The starting design was a 125-residue nanobody set against single-stranded DNA-binding protein, resting mostly on the target's strands.

Target sequence: MIKLEIVGNLGADAEIKDYNGNKFVSFRVAHSEKWVDRQTGAITTQTIWVSCSLNGDGKGLTEYLKKGTKVFLRGTPNFVTYSSPTTHKIETGVNLFVKEIELCGGRQEQSQNNNDEVKGHPELNGVKPL

Starting nanobody: DVQLVESGGGLVQPGGSLRLSCAASGRLSSDSQMGWFRQAPGKEREFVVAIDWDGTTYDAVSLEGRFTISRDNAKNTVYLQINSLRPEDTAVYYCASRKRFPDGGSFFPFDFDYWGQGTLVTVSS

This is the structural model for those sequences.
Amino acid sequence: MIKLEIVGNLGADAEIKDYNGNKFVSFRVAHSEKWVDRQTGAITTQTIWVSCSLNGDGKGLTEYLKKGTKVFLRGTPNFVTYSSPTTHKIETGVNLFVKEIELCGGRQEQSQNNNDEVKGHPELNGVKPL
Amino acid sequence: DVQLVESGGGLVQPGGSLRLSCAASGRLSSDSQMGWFRQAPGKEREFVVAIDWDGTTYDAVSLEGRFTISRDNAKNTVYLQINSLRPEDTAVYYCASRKRFPDGGSFFPFDFDYWGQGTLVTVSS
């Protein structure tokens, strides 16, 4: 058994989609970490994107899954590795089959108005979010 | 709404080549991303290649560059050129479309909004 956990913010409102005749809630979550360069004071940000699938129609939860909402997710990960001959980069896409979901903190309007947590880590320049 | 229709599938010999087409009807925006997936019998649908409106392409690493996508925006059509065909390439090939997400990359079937009906490619063993 392999599980992935992420705390992050939705990049857009969740959508209800159909795949193979089954409905699911689809959304993408970003986790960002920030680092401060001790020599220059510059801020470096690393962002990782995870594509999320919640089986079913969300049973009312979907109306709360709006852009900027902070969530905790746990589930089964899946990965695809791809390259771009145009940009000469190799990247990994991450999908999470969501088993557990929790809305974090206060209301999403509060989260939308302020920056989320900040930690010191290097930013990966030129790397697209997963 | 967008409708996608694949064509060009058929029976081919190993080592051969095949060109698939996907005609899109309806309105595609300048932020649309088109791609190809395939599904072999008894397997999950897997990513093959994708292309952005600006011509940027994305290839599944496992397929070793044998699959080339191109698009003709005037005809609202994308193409899949398959070279050096192997029996393992036998599958139903699906054209798919989505609005490009801000992060640019994530090529799972669940990420795509519109699908064609598929076209069968059979490579004789």

Numbering runs sequentially along each chain and follows no antibody scheme. The nanobody's CDR2 loop and nearby framework lay along target V80 to P85, with binder D59 and V61 pairing backbone to backbone with that stretch. The CDR3 loop spread over a broader surface that included target K17, Y19, R28, S51 and N95. Nothing was tested at the bench: all structures and effects on binding are model predictions. Each variant was built on the best design so far, called the template.

## Variant 1: F110A and D111H

In CDR3, F110 lay against target Y19, F24, N95 and F97, while D111 hydrogen-bonded to target K17 and S51. The predicted effect of substituting both was favorable, and this variant became the template.

A110 kept target F24 and added a backbone hydrogen bond to S26. H111 retained the bond to target K17, settled against S26, F27 and S51, and bonded to the C52 backbone. Binder F108 also moved toward target S51. Less bulk at 110 may have let the loop sit closer, though neither substitution was tested alone.

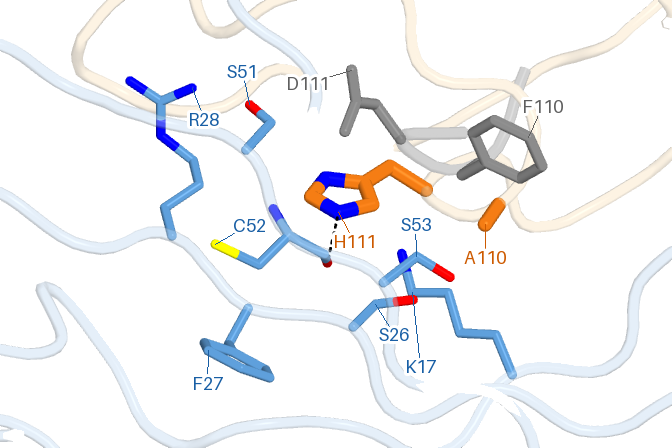
F110A and D111H near target K17, S26 and S51, with old side chains gray, new ones orange and target residues blue. These views use one predicted model apiece and draw its polar contacts as dashes; the text follows the consensus of the predictions, so the two can differ.

## Variant 2: Y58F, F107S and F108Y

Y58 in CDR2 and F107 in CDR3 both touched target Y82, and F108 covered target S51 to S53 and N95 to F97. Given these substitutions, the model expected greatly diminished binding.

No reliable pose emerged. Losing the ring at 107 or burying a hydroxyl at 108 could be costly, but there were no contacts to confirm either idea.

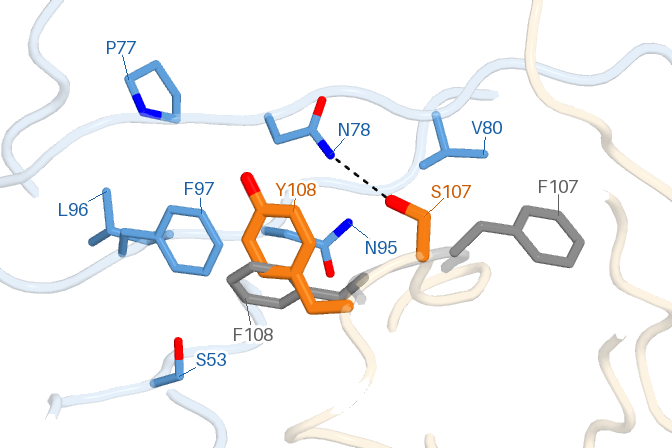
F108Y and F107S with target S53, V80, N95 and F97.

## Variant 3: G105S

G105 in CDR3 only grazed target R28 and Y82. With serine in its place, predicted affinity was essentially unchanged, and the template stayed.

S105 made a backbone hydrogen bond to target Y82, perhaps offset by the loss of contacts from binder T57 to target T86 and from binder P109 to target Y19.

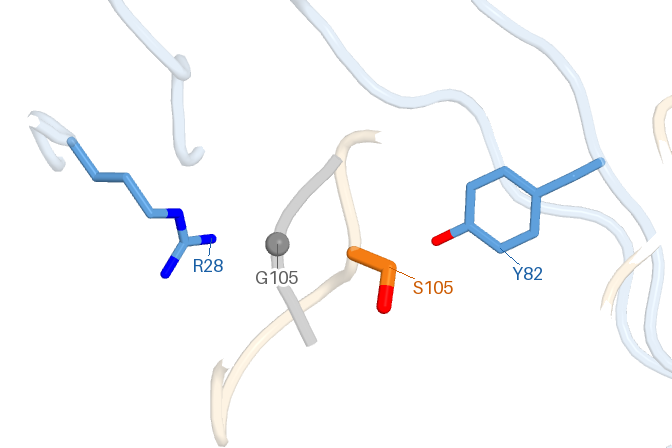
G105S beside target R28 and Y82.

## Variant 4: T56L, D59W and H111I

In CDR2, T56 brushed target S84, T86 and T87, and D59 paired with target S83 and touched P85. H111 bridged the target strands carrying S26 and C52. Once all three were replaced, the modelled interaction was severely undermined.

L56 reached target P85 and W59 kept the backbone pairing, but binder T57 lost its bonds to target S84 and T86. I111 held only its backbone bond to target K17. Isoleucine lacks histidine's flat, hydrogen-bonding ring, which plausibly explains part of the drop.

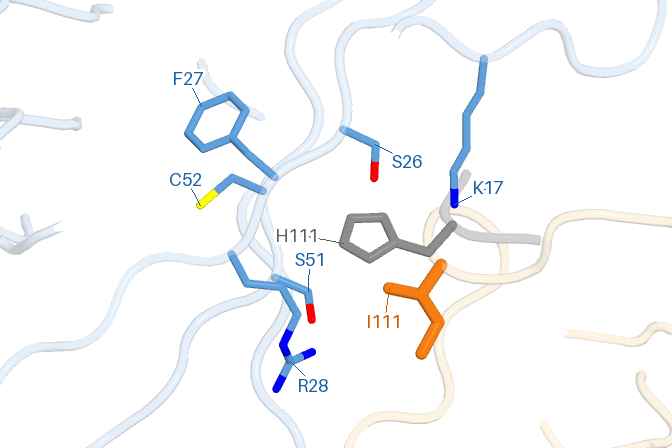
H111I among target K17, S26, F27 and C52.

## Variant 5: T56P, S106A and F107Y

T56 sat at the interface's edge. In CDR3, S106 hydrogen-bonded to target S51 and N95, and F107 leaned on target Y82. With these substitutions, the nanobody was predicted to rank far below the template.

A106 touched target G93 and V94 but had no hydroxyl to offer. P56 met target P85, Y107 stayed on target Y82, and binder T57 again lost its bonds. The damage could have come from either loop.

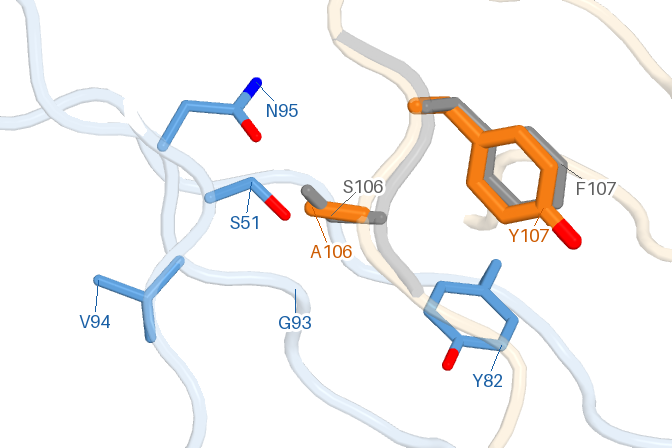
S106A and F107Y near target S51, Y82 and N95.

## Variant 6: G105Y and F108Q

G105 made little contact, whereas F108 spanned the target strands carrying S51 and N95. The model's call on this pair was unfavorable.

Y105 gained a backbone bond to target Y82. Q108 hydrogen-bonded to target S51 and S53 but gave up C52, L96 and F97. The new polar contacts apparently did not repay the lost ring packing.

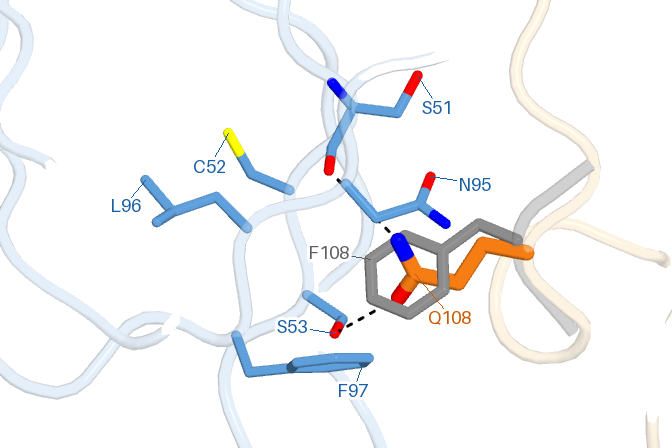
F108Q against target S51 to S53 and N95 to F97.

## Variant 7: Y58N, A110Y and H111S

Y58 rested on target Y82, A110 on target F24, and H111 on target S26, F27 and S51. Given all three substitutions, much weaker binding was expected.

The model could not place the nanobody with confidence. Restoring bulk at 110 while removing rings at 58 and 111 may have unsettled both loops.

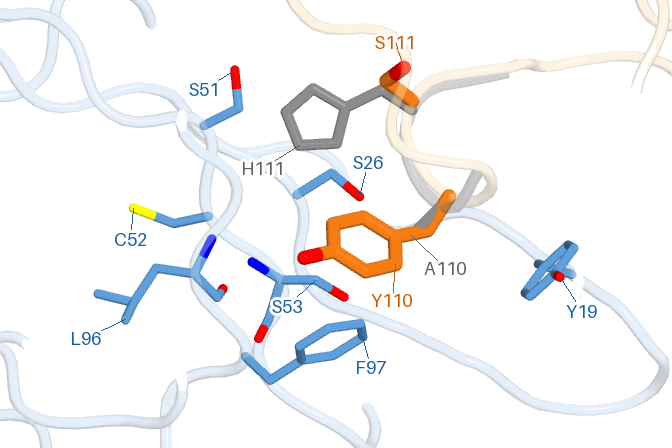
A110Y and H111S laid onto the template's pose, near target Y19, S26 and S51.

## Variant 8: A110P

A110 touched target F24 and bonded through its backbone to target S26. Once proline replaced it, the predicted interaction was strengthened, and A110P joined the template.

P110 kept both contacts and added target Y19 and S53. Its compact ring probably filled spare room, and it may also have stiffened the loop in a useful shape.

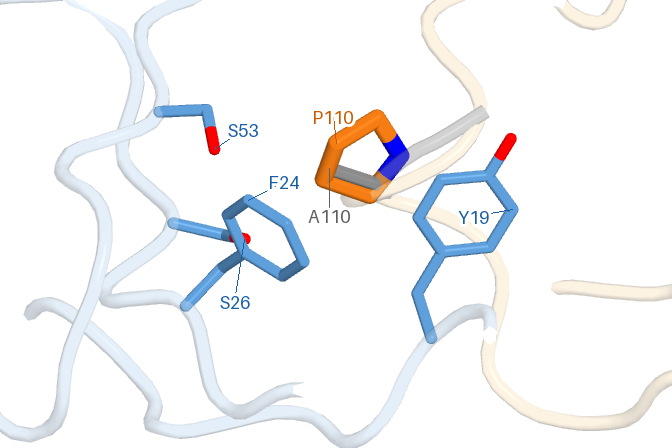
A110P with target Y19, F24, S26 and S53.

## Variant 9: D103L, F108H and P109I

In the new template's CDR3, D103 formed a salt bridge with target R28, F108 covered its usual patch, and P109 touched target Y19. With these substitutions, the nanobody fell far below the template in predicted binding.

Neither L103 nor I109 held a steady contact, and H108 kept only target N95 and F97. Losing a charge pair along with so much packing likely explains the result.

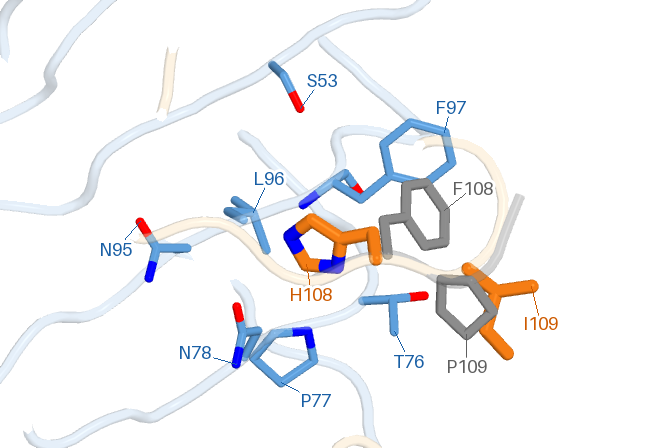
F108H and P109I near target S53, N95 and F97, with the old binder laid onto the new pose.

## Variant 10: F108W

F108 lay across target S51 to S53 and N95 to F97. Tryptophan was evaluated here alone, and the prediction was unfavorable.

W108 touched the same residues, so the contacts do not explain the decline. The larger ring may simply have fitted less comfortably.

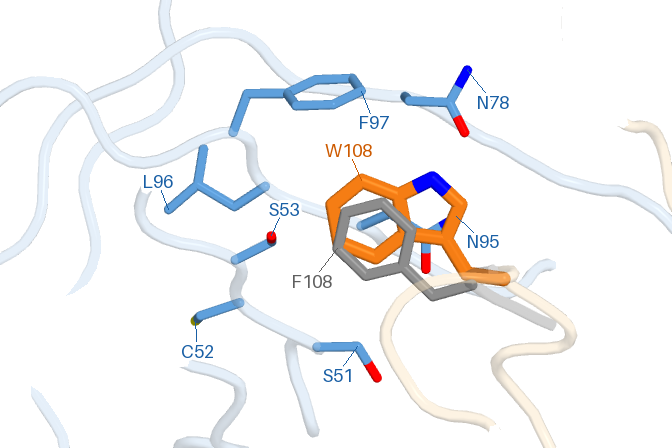
F108W against target S51 to S53 and N95 to F97.

## Variant 11: P102Y

P102 in CDR3 had no lasting contact with the target. Given tyrosine there, the model expected roughly unaltered binding, and the template was kept.

Y102 only skimmed target R28, presumably too lightly to matter.

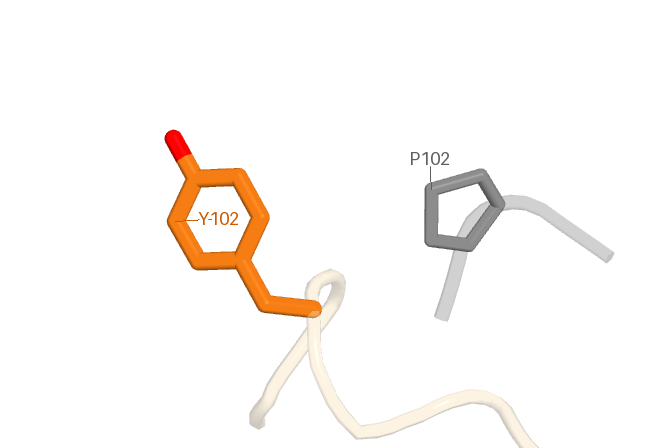
P102Y with the old binder laid onto the new pose and no target residue close enough to draw.

## Variant 12: P102A, G105D and F107N

P102 was free of the target, while G105 now bonded through its backbone to target Y82, which binder F107 also touched. With all three replaced, predicted affinity was far lower.

There was no trustworthy pose to inspect. Removing the ring at 107 is a reasonable suspect, as in variant 2, although the new charge at 105 could also have mattered.

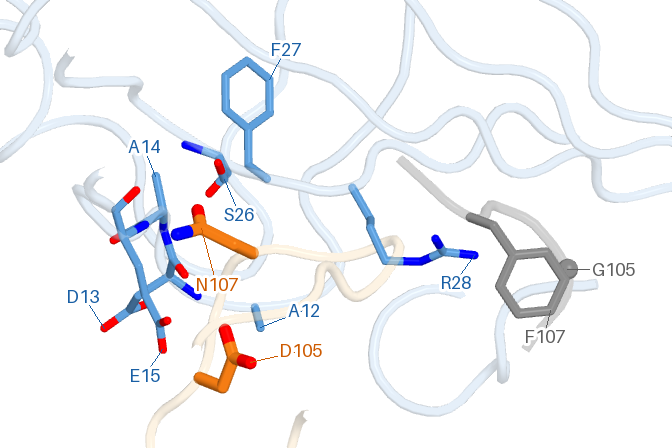
F107N and G105D laid onto the template's pose, with target E15, S26 and R28.

## Variant 13: P102I, P110N and H111F

P102 made no steady contact, P110 nestled against target Y19, F24 and S53, and H111 bonded to target K17 and C52. These substitutions sharply weakened the modelled interaction.

I102 stayed clear, and N110 traded packing for hydrogen bonds to target S26 and S53. F111 covered histidine's patch without its bonds, while binder F108 slipped off target C52 and S53. A ring alone may not suffice at 111, though the loss of P110 clouds that reading.

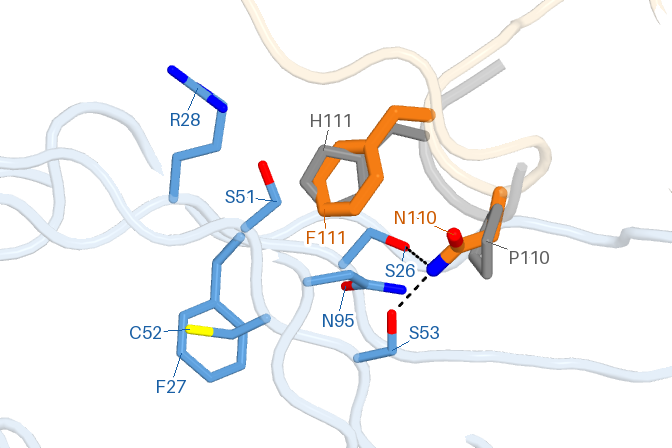
H111F and P110N near target S26, F27, C52 and S53.

## Variant 14: S106M and D113Q

S106 bonded to target S51 and N95. D113, late in CDR3, formed a salt bridge with target K17 but sat near the like-charged target E15. With this pair, the nanobody was expected to rank below the template.

M106 reached target R28 and W49 to S51 and made a backbone bond to Y82, while Q113 hardly met target K17. Extra packing and relief from repulsion seemingly did not cover the lost polar contacts.

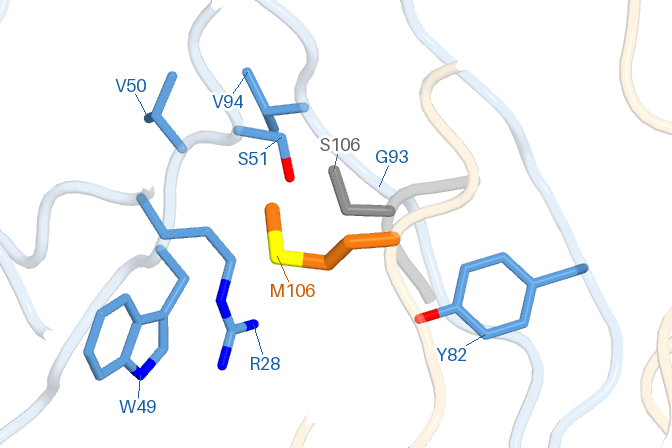
S106M among target R28, W49, S51 and Y82.

## Variant 15: F107L

F107 rested against target Y82. The computed effect of leucine here was unfavorable.

L107 still touched target Y82, but binder F108 lost target S51 to S53 as binder H111 spread onto that strand. Phenylalanine at 107 may therefore help position its neighbor.

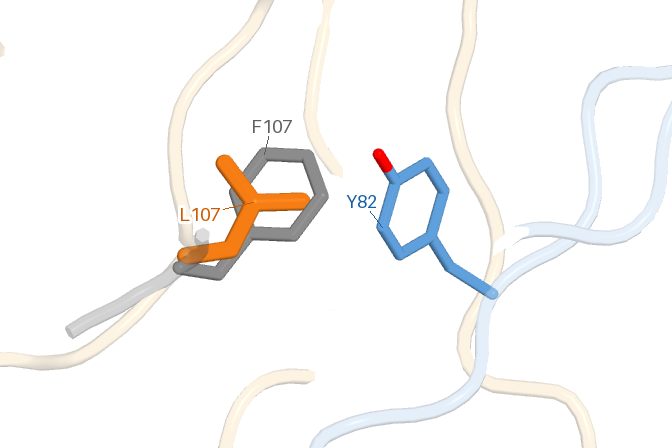
F107L beside target Y82.

## Variant 16: S106V and F107Y

S106 offered its hydroxyl to target S51 and N95, next to F107 on target Y82. Given both substitutions, the model expected much poorer binding.

V106 touched target R28 and S51 without hydrogen bonding, and Y107 remained on target Y82. As in variant 5, removing the hydroxyl at 106 could not be separated from adding one at 107.

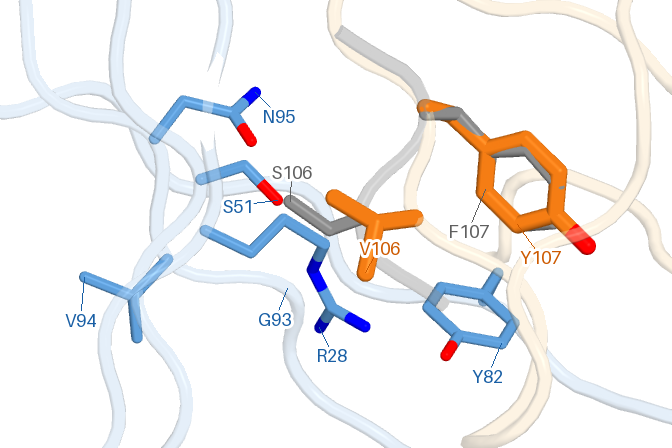
S106V and F107Y near target R28, S51, Y82 and N95.

## Variant 17: F101Y, P102Y and G105V

In CDR3, F101 lay on target R28, P102 had no stable partner, and G105 bonded to target Y82. With these substitutions in the sequence, predicted affinity was higher, and all three were kept.

The pose shifted. Y101 hydrogen-bonded to target E15 and K17, Y102 met target K67, and V105 just brushed target R28. Binder K99 gained a salt bridge with target E15. These gains apparently outweighed the costs, including binder R98 approaching the positive target K17 and R28, and binder S106 losing its bond to target N95. P102Y alone had been neutral, so the gain probably needed at least one of its companions.

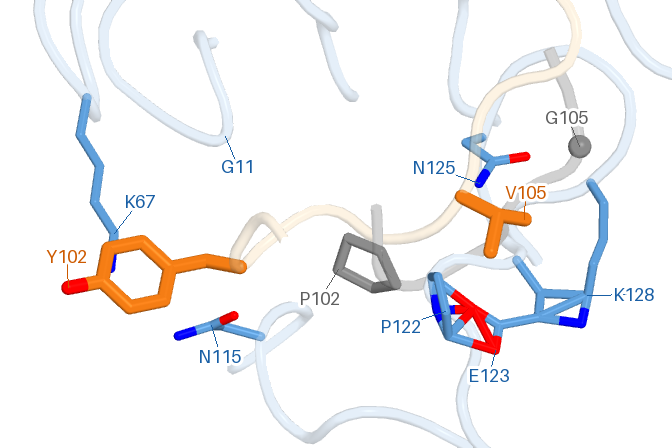
G105V and P102Y near target G11, K67 and P122, with the old binder laid onto the new pose.

## What this target wants

Variant 17 was the best design overall, carrying F101Y, P102Y, G105V, F110P and D111H. It was predicted to bind far better than the start, with a confidently modelled interface.

Final nanobody: DVQLVESGGGLVQPGGSLRLSCAASGRLSSDSQMGWFRQAPGKEREFVVAIDWDGTTYDAVSLEGRFTISRDNAKNTVYLQINSLRPEDTAVYYCASRKRYYDGVSFFPPHFDYWGQGTLVTVSS

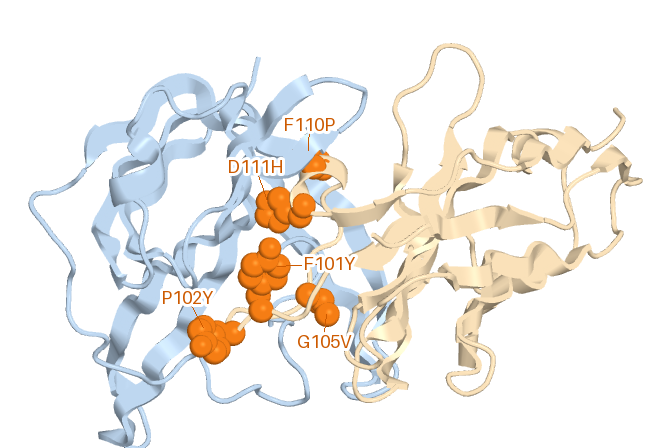
The final complex, with the target pale blue, the binder pale orange and side chains that differ from the start as orange spheres.

The predictions favored a CDR3 fitted closely to the target's strands. Phenylalanine suited binder position 107, against target Y82, and position 108, across the target's S51 and N95 strands. Proline was preferred at 110, beside target Y19 and F24. Histidine at 111 supplied both packing and a bond to the target C52 backbone, though it was never tested alone.

Around that core, the favored design kept binder S106 bonded to target S51, and binder D103 and D113 paired with target R28 and K17. Binder K99 and Y101 gave target E15 polar partners, while binder Y58, D59 and V61 held the target strand around Y82. Binder positions 102 and 105 tolerated some variety.

The predictions argued against leucine at 107 and tryptophan at 108. With less certainty, because the substitutions came in groups, they also disfavored more polar side chains at those two positions, large aromatics at 110, and trading the polar contacts at 103, 106 or 111 for hydrophobic ones.